Antibody recognition of UDP-glucose 4-epimerase

The target is UDP-glucose 4-epimerase from Paraburkholderia, possibly a single domain of it: MNLSGKVDGDGWTVTACARESGTEFGCLIGTSVAAPDGVVVREFTHDRNFSTPQEAVLDGLKQGMSWVDLTTSNTICAA

The starting antibody Fv, with each chain numbered sequentially and prefixed H: (heavy) or L: (light) to set it apart from the unprefixed target, is: VH: QVQLVQSGAEVKKPGASVKVSCKAFGYIFTRRKIHWVRQAPGQGLEWVGWIGAKRGNTNYAQKFQGRVTMTRDTSISTAYMELSRLRSDDTAVYYCARDLGLTLAFDIWGQGTMVTVSS VL: DIQMTQSPSSVSASVGDRVTIACRASESVSLMLNWYQQRPGKAPQLLIYASYLLQSGVPSRFSGSGSGTDFTLTINSLQPEDFATYYCQQDWDYPYTFGGGTKLEIK

Predicted starting complex, target first:
Amino acid sequence: MNLSGKVDGDGWTVTACARESGTEFGCLIGTSVAAPDGVVVREFTHDRNFSTPQEAVLDGLKQGMSWVDLTTSNTICAA
Amino acid sequence: QVQLVQSGAEVKKPGASVKVSCKAFGYIFTRRKIHWVRQAPGQGLEWVGWIGAKRGNTNYAQKFQGRVTMTRDTSISTAYMELSRLRSDDTAVYYCARDLGLTLAFDIWGQGTMVTVSS
Amino acid sequence: DIQMTQSPSSVSASVGDRVTIACRASESVSLMLNWYQQRPGKAPQLLIYASYLLQSGVPSRFSGSGSGTDFTLTINSLQPEDFATYYCQQDWDYPYTFGGGTKLEIK
């Protein structure tokens, strides 16, 4: 059960990988953001667990995209 | 209310170039990518590439690399696709489409632009 | 390139029937699979994204399932407006390839 998702944006990438946590699913989120002097890569765990791996992946992508929007110092990305 | 409106049909000779426009209405143009997809008569769909409206980054399918150029003008919320060194098998309807953002599914499509390449 | 194979290439059915269309990817695309409907002379319209999520405004008689390499679109209780061509598409890896389409015709 290794569902994952990824979204390429304009100068960034977000990945989300579901992780089993007992009977629930967490999500490991990766972000990659282009910067003037290279690429900034981060990994972090979603702050919530989910009942299905599909929810974990989709919400993980959403959280990663929100993080990218904040990191690029613009307004919060619209859904 | 959300809408993509494309430029009109084009007839071209082999070796020429064509530039198709795609004007966006009803959403924040810089928040989504614009993809281009083509469909030859009686055939299926083929992804050409995307342009990010905010920064102008592009990603092209390898088979079009070197012949396609995608640009945009954020002041008029318009994306463009230019295809050069046209040949008869480039005859197709060219669609622009917006992705969802959360995934790269295409939720809004333009009406299509027929490009005919004939000698 | 990830090859997307649809089956059947065409199907004849009657109003009220249930139809299932299959899509197979040449390698795993996880849940990153979309379905489109295209009526003659019209642009495609999104039905399903992320394998199973219904796009806003799409009737509940449409459903999607699958992950990895094998995906299905199911149409319950066909309506006259459902006679069209259906395409799957993966958005996992470049280039974002489409299936060859399935034409659904009136029996």
């Amino acid at each position: 059960m290794n569902l994952s998702g990824k979204v390429d944006g304009d100068g960034w990438t977000v990945t989300a990988c579901a992780r089993e946590s007992g009977t629930e699913f967490g999500c490991l989120i990766g972000t990659s953001v282009a910067a003037p002097d290279g690429v900034v890569v981060r990994e972090f765990t979603h702050d919530r667990n989910f009942s299905t791996p599909q929810e974990a992946v989709l919400d993980g992508l959403k959280q990663g995209m929100s993080w990218v929007d904040l990191t690029t110092s613009n307004t919060i990305c619209a859904a | 209310q959300v809408q993509l409106v494309q430029s009109g049909a084009e007839v071209k000779k082999p070796g020429a170039s064509v530039k198709v426009s795609c004007k966006a209405f009803g959403y924040i143009f810089t928040r989504r990518k614009i993809h281009w997809v083509r469909q030859a008569p009686g055939q299926g769909l083929e992804w050409v590439g995307w342009i990010g409206a905010k920064r102008g980054n592009t990603n092209y399918a390898q088979k079009f690399q070197g012949r396609v150029t995608m640009t945009r003008d954020t002041s008029i919320s318009t994306a463009y696709m230019e295809l050069s060194r046209l040949r008869s098998d480039d005859t197709a309807v060219y669609y622009c489409a917006r992705d969802l953002g959360l995934t790269l599914a295409f939720d809004i499509w333009g009406q299509g632009t027929m490009v005919t390449v004939s000698s | 390139d990830i090859q997307m194979t649809q089956s059947p290439s065409s199907v004849s059915a009657s109003v009220g029937d249930r139809v299932t269309i299959a899509c197979r990817a040449s390698e795993s695309v996880s849940l990153m699979l979309n379905w489109y409907q295209q009526r003659p002379g019209k642009a495609p319209q999104l039905l399903i994204y992320a394998s199973y999520l219904l796009q806003s405004g799409v009737p509940s008689r449409f459903s999607g399932s699958g992950s990895g390499t094998d995906f299905t679109l199911t149409i319950n209780s066909l309506q006259p407006e459902d006679f069209a061509t259906y395409y799957c598409q993966q958005d996992w890896d470049y280039p974002y390839t489409f299936g060859g389409g399935t034409k659904l015709e009136i029996k």

All structures and binding effects described here come from computation, not experiment.

The first mutant, H:K54->D with H:R55->M, appears highly detrimental to predicted binding. In the starting design, both CDR-H2 residues hydrogen-bond through their backbones to D10, and H:R55 also rests against it. The mutant cannot be placed reliably on the target. Removing positive charges and adding a negative one beside an aspartate plausibly disfavors the approach. The starting design remains the baseline.

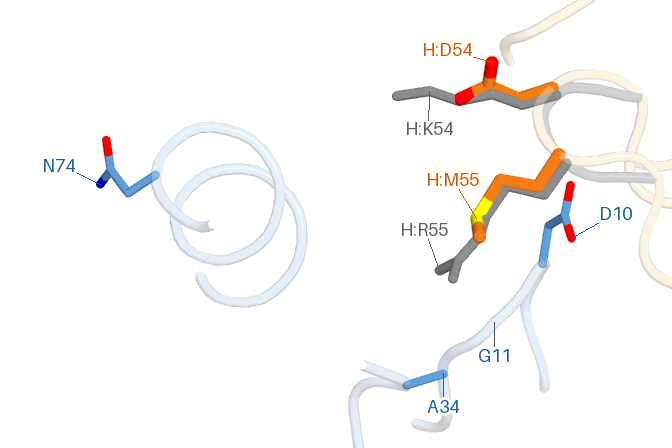
H:R55->M and H:K54->D near D10, G11, A34 and N74, with old side chains gray, new ones orange and target residues blue. Throughout, dashed lines are the polar contacts of just the one model drawn; the discussion ignores those that don't recur across predictions.

After H:G101->D and L:Y52->W, the antibody is predicted to hold the target more loosely than the baseline does. L:W52 lies against Q54 as the tyrosine did, while H:D101 grazes M65 and loses the glycine's faint contact with V7. H:W50 gains contact with G9. An unpaired carboxylate near nonpolar side chains may be costly, though the larger ring could also contribute.

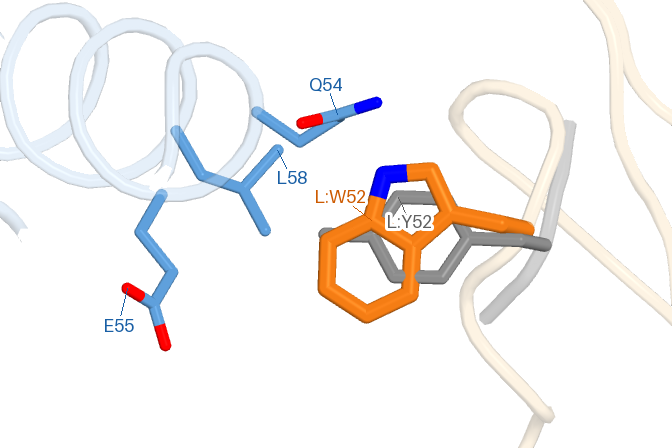
L:Y52->W beside target residues Q54, E55 and L58.

With H:R55->N and L:D93->W, predicted affinity decreases. H:N55 keeps the arginine's contacts with D10, and L:W93 packs against K6, which the aspartate only brushed. However, the backbones of H:G56 and H:N57 stop bonding to D10, suggesting that the added packing does not repay a loosened CDR-H2.

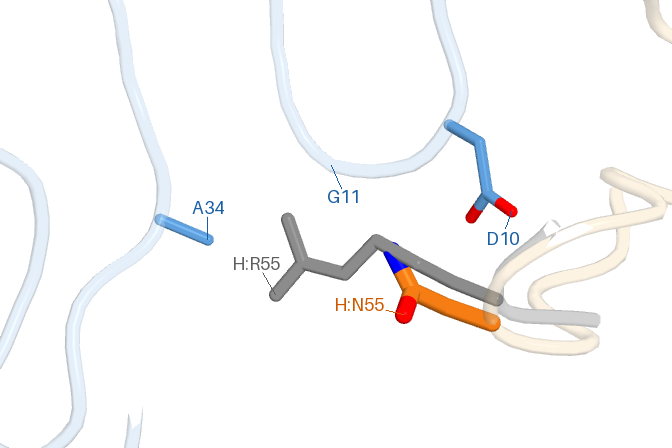
H:R55->N beside target residues D10, G11 and A34.

The pair H:N57->R and L:M32->Q appears beneficial to predicted binding. H:R57 gives up the asparagine's side-chain hydrogen bond to D10 but keeps the backbone bond and extends to G11. L:Q32 still meets G5, and its amide bonds to the backbone of K6, as methionine did not. Elsewhere, H:K54 gains a bond to the T72 backbone and L:W92 loses its bond to K6. Either mutation may be responsible, and both enter the baseline.

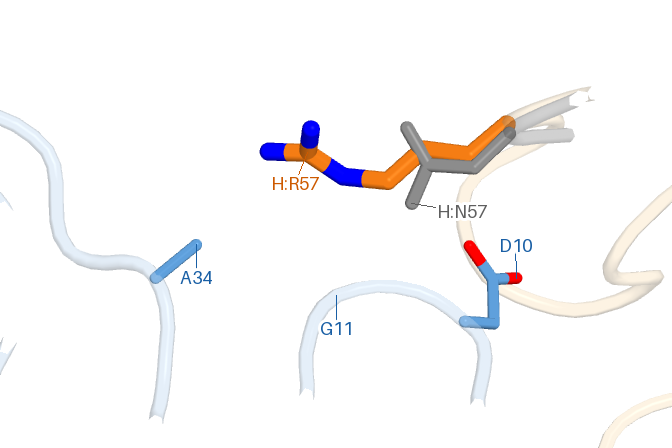
H:N57->R with target residues D10, G11 and A34.

After H:R31->N, H:R57->K and L:S30->W, the modelled hold is about as tight as that of the baseline, which is kept. The salt bridge that H:R31 makes with D69 disappears, H:K57 retains only its backbone bond to D10, and H:G56 lets go of that residue. L:W30 trades a hydrogen bond to the S4 backbone for packing across M1, L3 and S4, which may offset these losses.

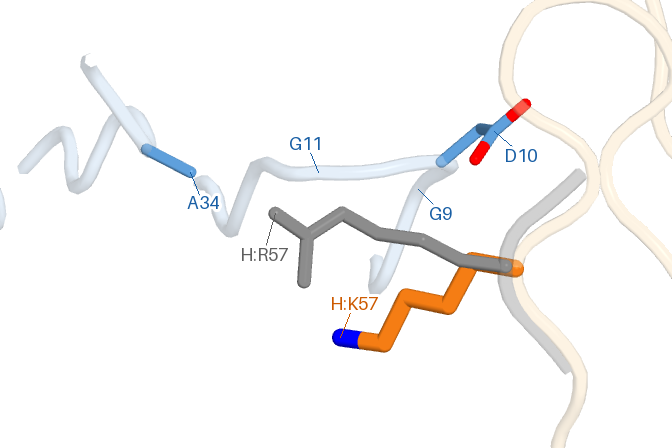
H:R57->K near target residues G9, D10, G11 and A34.

The mutant carrying H:R31->N, L:S30->D and L:W92->Y has sharply decreased predicted affinity. The D69 salt bridge is lost again. L:D30 bonds to and packs against S4, but L:Y92 only skims the strand from S4 to K6 that tryptophan covered. Since H:R31->N was tolerated in the preceding combination, the light-chain changes are the likelier cause, perhaps through the smaller ring.

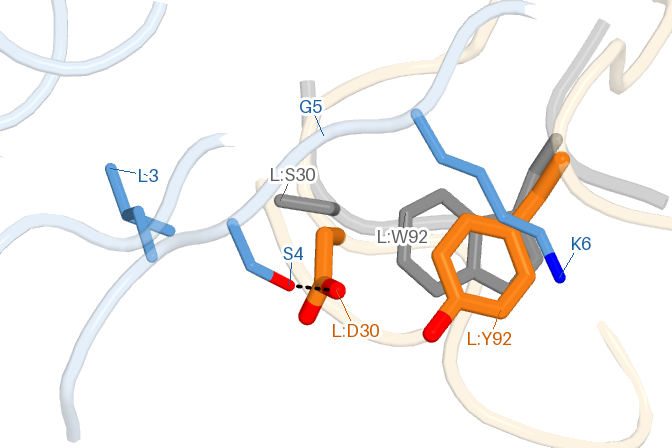
L:W92->Y and L:S30->D along target residues L3, S4, G5 and K6.

Together, H:A53->L, H:K54->R and L:S30->M appear favorable for computed binding. H:L53 makes a backbone hydrogen bond to D10, which alanine hardly reached. H:R54 keeps its own bond to D10 but lacks the lysine's bond to T72. L:M30 exchanges the serine's hydrogen bond for packing against L3 and S4, a reasonable setting for a flexible nonpolar chain, and L:W92 regains its backbone bond to K6. All three mutations are carried forward, their separate contributions unresolved.

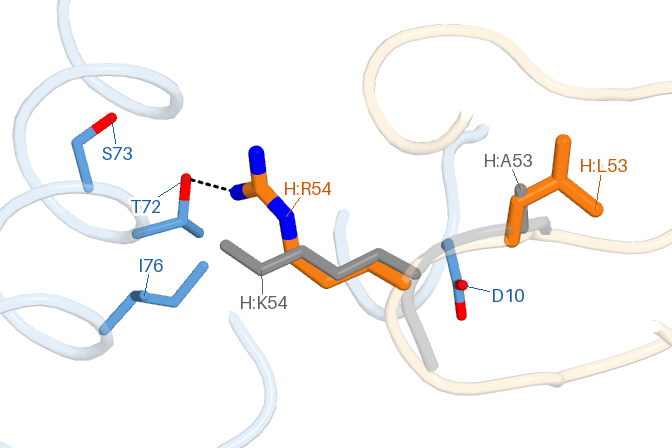
H:K54->R and H:A53->L near target residues D10, T72, S73 and I76.

After H:T103->F and L:L31->I, the antibody is expected to grip the target more tightly than the baseline does. The threonine had only a glancing contact with V7, whereas H:F103 settles against L58. L:I31 keeps contact with L3 and shifts from Q54 to L58, as L:A50 loses touch with that leucine. Both new side chains thus converge on one helical residue, and better burial of its nonpolar surface may explain the gain. This mutant becomes the baseline.

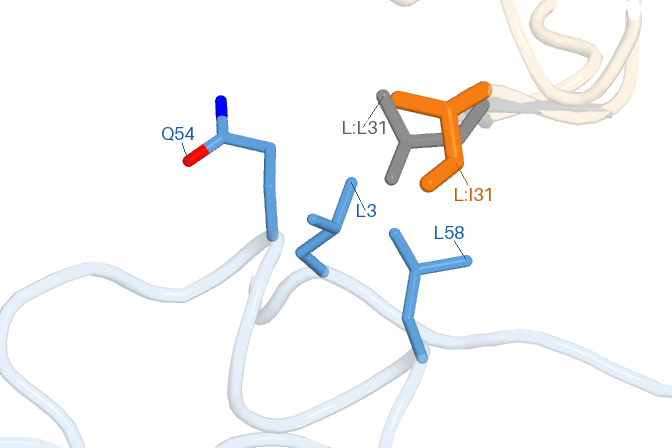
L:L31->I among target residues L3, Q54 and L58.

For the H:W50->L, H:R54->F and L:Y96->L mutant, computed affinity falls steeply. H:W50 lies against D10 in the baseline and L:Y96 brushes D8, but neither leucine keeps a stable contact. H:F54 preserves the backbone bond to D10 and packs against I76 in place of T72. Both H:K33 and L:Y94 lose their hydrogen bonds to D8, so the replaced aromatic rings may help to position these neighbors.

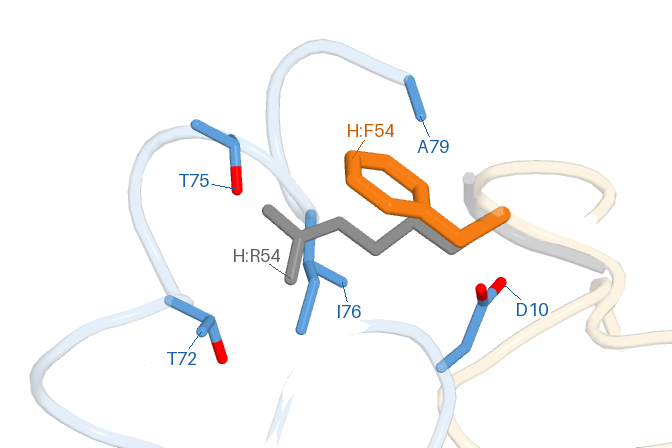
H:R54->F near target residues D10, T72, T75, I76 and A79.

Combining H:W50->H with L:W92->D appears severely detrimental to modelled binding. The baseline tryptophans cover D10 and the strand at G5 and K6, respectively. No dependable structure emerges for the mutant complex, so the loss of broad aromatic surfaces is an explanation inferred from the old contacts alone.

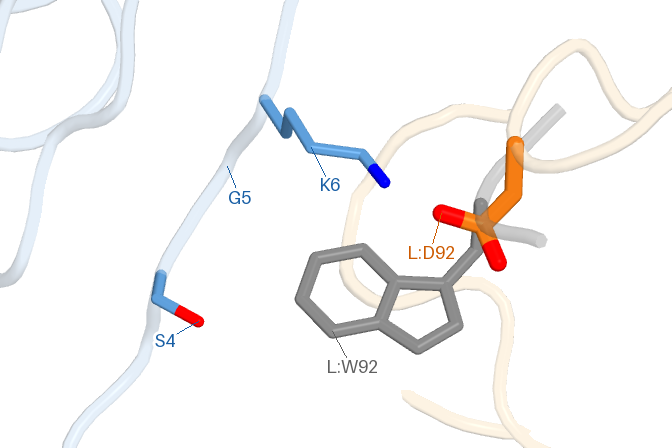
L:W92->D beside target residues S4, G5 and K6.

After H:R31->N and H:F103->M, the antibody is predicted to bind about as tightly as the baseline. Methionine takes over the phenylalanine's contact with L58, while asparagine again forfeits the salt bridge to D69. This suggests that L58 accepts a nonpolar partner without a ring and that the salt bridge adds little. Neither mutation is retained.

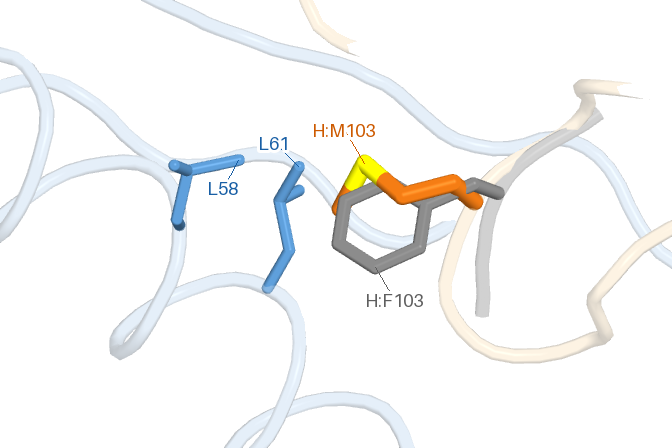
H:F103->M beside target residues L58 and L61.

With H:L102->I, L:Y52->H and L:L53->I, predicted affinity is maintained, and the baseline stands. The isoleucines preserve the leucines' contacts, H:I102 with K62 and M65 and L:I53 with L58. L:H52 only grazes L58, where tyrosine lay against both Q54 and L58, while H:F103 gains contact with K62. This helical face seems tolerant of modest changes in shape.

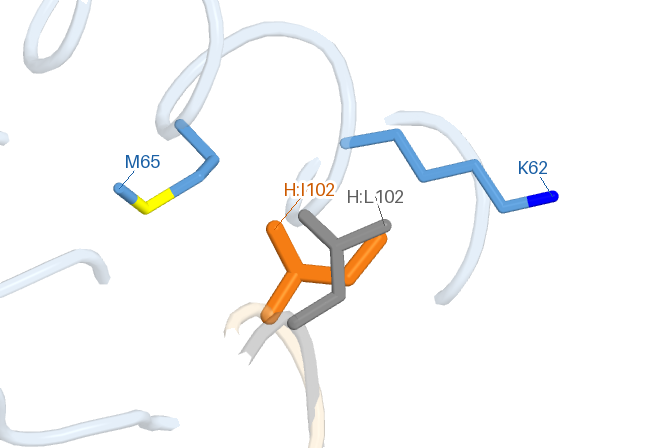
H:L102->I beside target residues K62 and M65.

The reversions H:R54->K and L:Q32->M appear strongly detrimental to predicted binding. Lysine keeps the backbone bond to D10 but loses the arginine's packing against T72. Methionine gives up the hydrogen bond to the K6 backbone and makes only faint contact with G5 and K6. Each reversion undoes part of an earlier gain, which supports a role for the glutamine's amide or the arginine's reach without separating them.

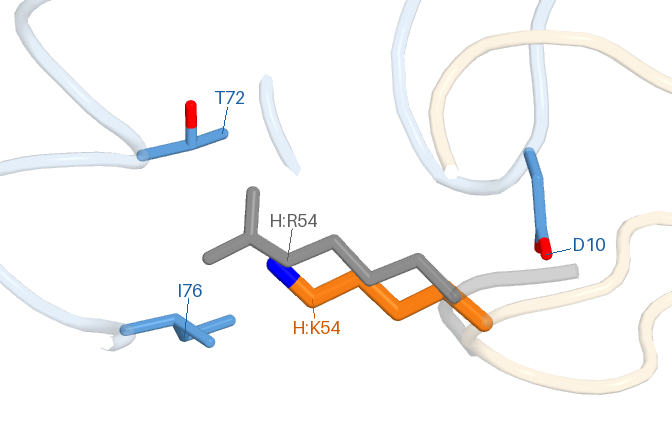
H:R54->K near target residues D10, T72 and I76.

After H:I28->T and H:R57->T, the computed hold on the target is about the same, and the baseline is unchanged. Neither residue at position 28 engages the target steadily. H:T57 keeps the backbone bond and packing at D10 and adds a side-chain hydrogen bond to it. That bond may compensate for its lost contact with G11 and for the withdrawal of H:R55 from G11 and A34.

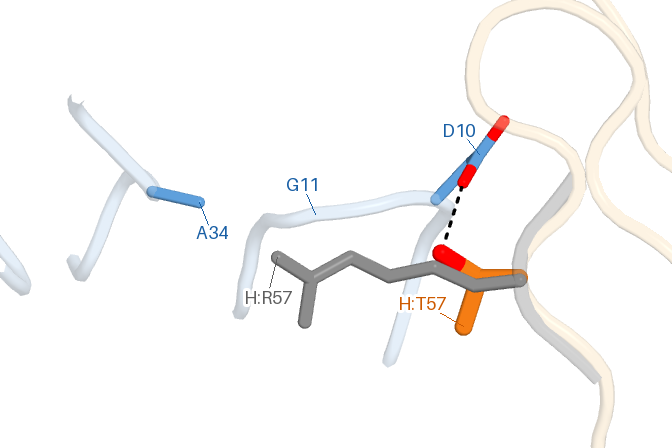
H:R57->T beside target residues D10, G11 and A34.

The H:G52->A, L:M30->G and L:Y94->N mutant shows a large decrease in predicted affinity. Glycine leaves L3 and S4 almost uncovered, and L:N94 loses the tyrosine's hydrogen bond and packing at D8. H:A52 now presses against D10, but H:R54 loses its bond there and H:K33 detaches from D8 and G9. The added methyl may crowd the loop, although the light-chain losses could matter as much.

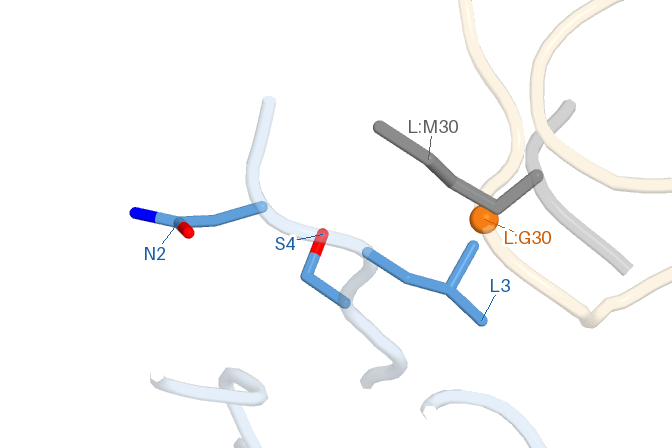
L:M30->G beside target residues N2, L3 and S4.

H:W50->T with L:W92->K appears very damaging to computed binding. The tryptophans that lay against D10, G5 and K6 are gone, and the mutant has no trustworthy placement from which to read new contacts. Lysine and aspartate at light-chain position 92 both accompany large losses, which hints that ring surface matters more than charge, although H:W50 is replaced in both cases.

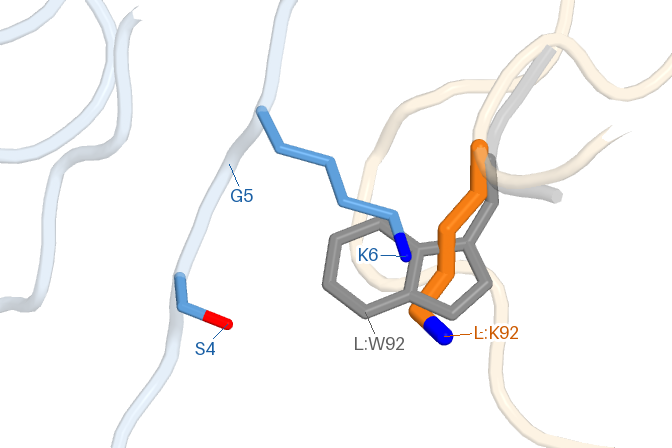
L:W92->K laid onto the earlier design's pose, with target residues S4, G5 and K6.

After H:W50->K and H:L102->W, the antibody is predicted to hold the target far more loosely than the baseline does. H:W102 meets K62 and M65 as leucine did. H:K50 leaves D10 and scarcely reaches D8 despite its complementary charge, and L:Y94 again loses its bond to D8. This fits a structural role for H:W50, though the added bulk at position 102 may also be unfavorable.

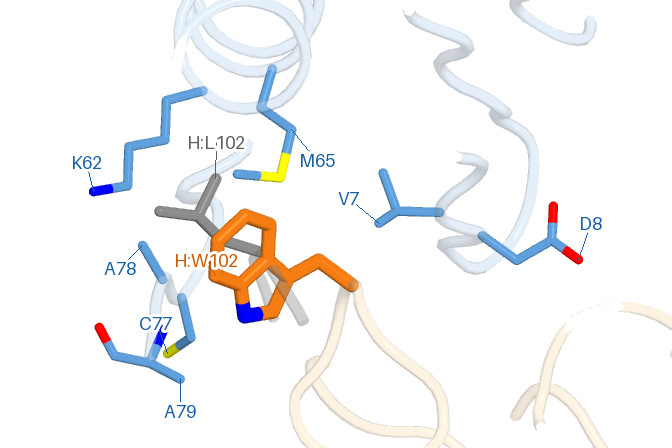
H:L102->W with target residues including V7, D8, K62 and M65.

The best design overall carries H:A53->L, H:K54->R, H:N57->R, H:T103->F, L:S30->M, L:L31->I and L:M32->Q. Its interface is modelled with confidence, and it is predicted to bind far better than the starting antibody.

Its sequence is: VH: QVQLVQSGAEVKKPGASVKVSCKAFGYIFTRRKIHWVRQAPGQGLEWVGWIGLRRGRTNYAQKFQGRVTMTRDTSISTAYMELSRLRSDDTAVYYCARDLGLFLAFDIWGQGTMVTVSS VL: DIQMTQSPSSVSASVGDRVTIACRASESVMIQLNWYQQRPGKAPQLLIYASYLLQSGVPSRFSGSGSGTDFTLTINSLQPEDFATYYCQQDWDYPYTFGGGTKLEIK

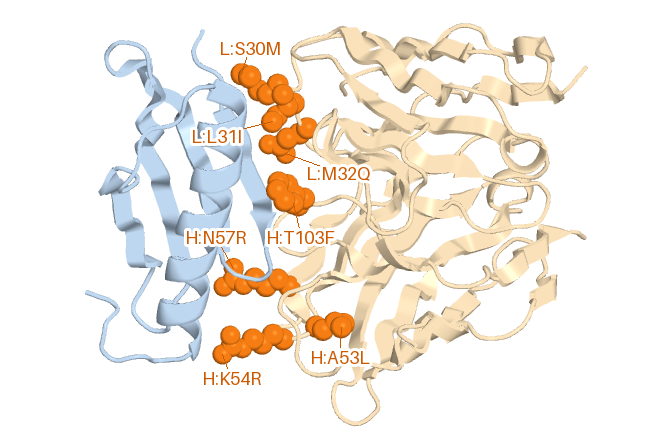
The whole final complex, with the target pale blue, the antibody pale orange and side chains that differ from the start as orange spheres.

The predictions favor a binder that cradles the target's loop residue D10 with backbone hydrogen bonds from H:R54, H:R55, H:G56 and H:R57. Arginines here also reach G11, A34 and T72, although threonine appears acceptable at position 57. Beside them, the favored design keeps the large ring of H:W50 against D10, a small H:G52, and H:K33 and L:Y94 as hydrogen-bonding partners for D8.

Along the target from L3 to K6, the predictions favor nonpolar side chains such as L:M30 and L:I31, an amide at L:Q32 to meet the K6 backbone, and the broad ring of L:W92. The helix bearing L58, K62 and M65 is best matched by hydrophobic residues at H:L102, H:F103 and L:L53, with some freedom in their shape. The salt bridge from H:R31 to D69 seems dispensable.

The changes to avoid are inferred from combined mutations. Every mutant that replaces H:W50 or L:W92 has much weaker predicted binding, as do those that shorten L:Y94 and L:M30, revert L:Q32 and H:R54 together, or turn the positive tip of CDR-H2 acidic beside D10.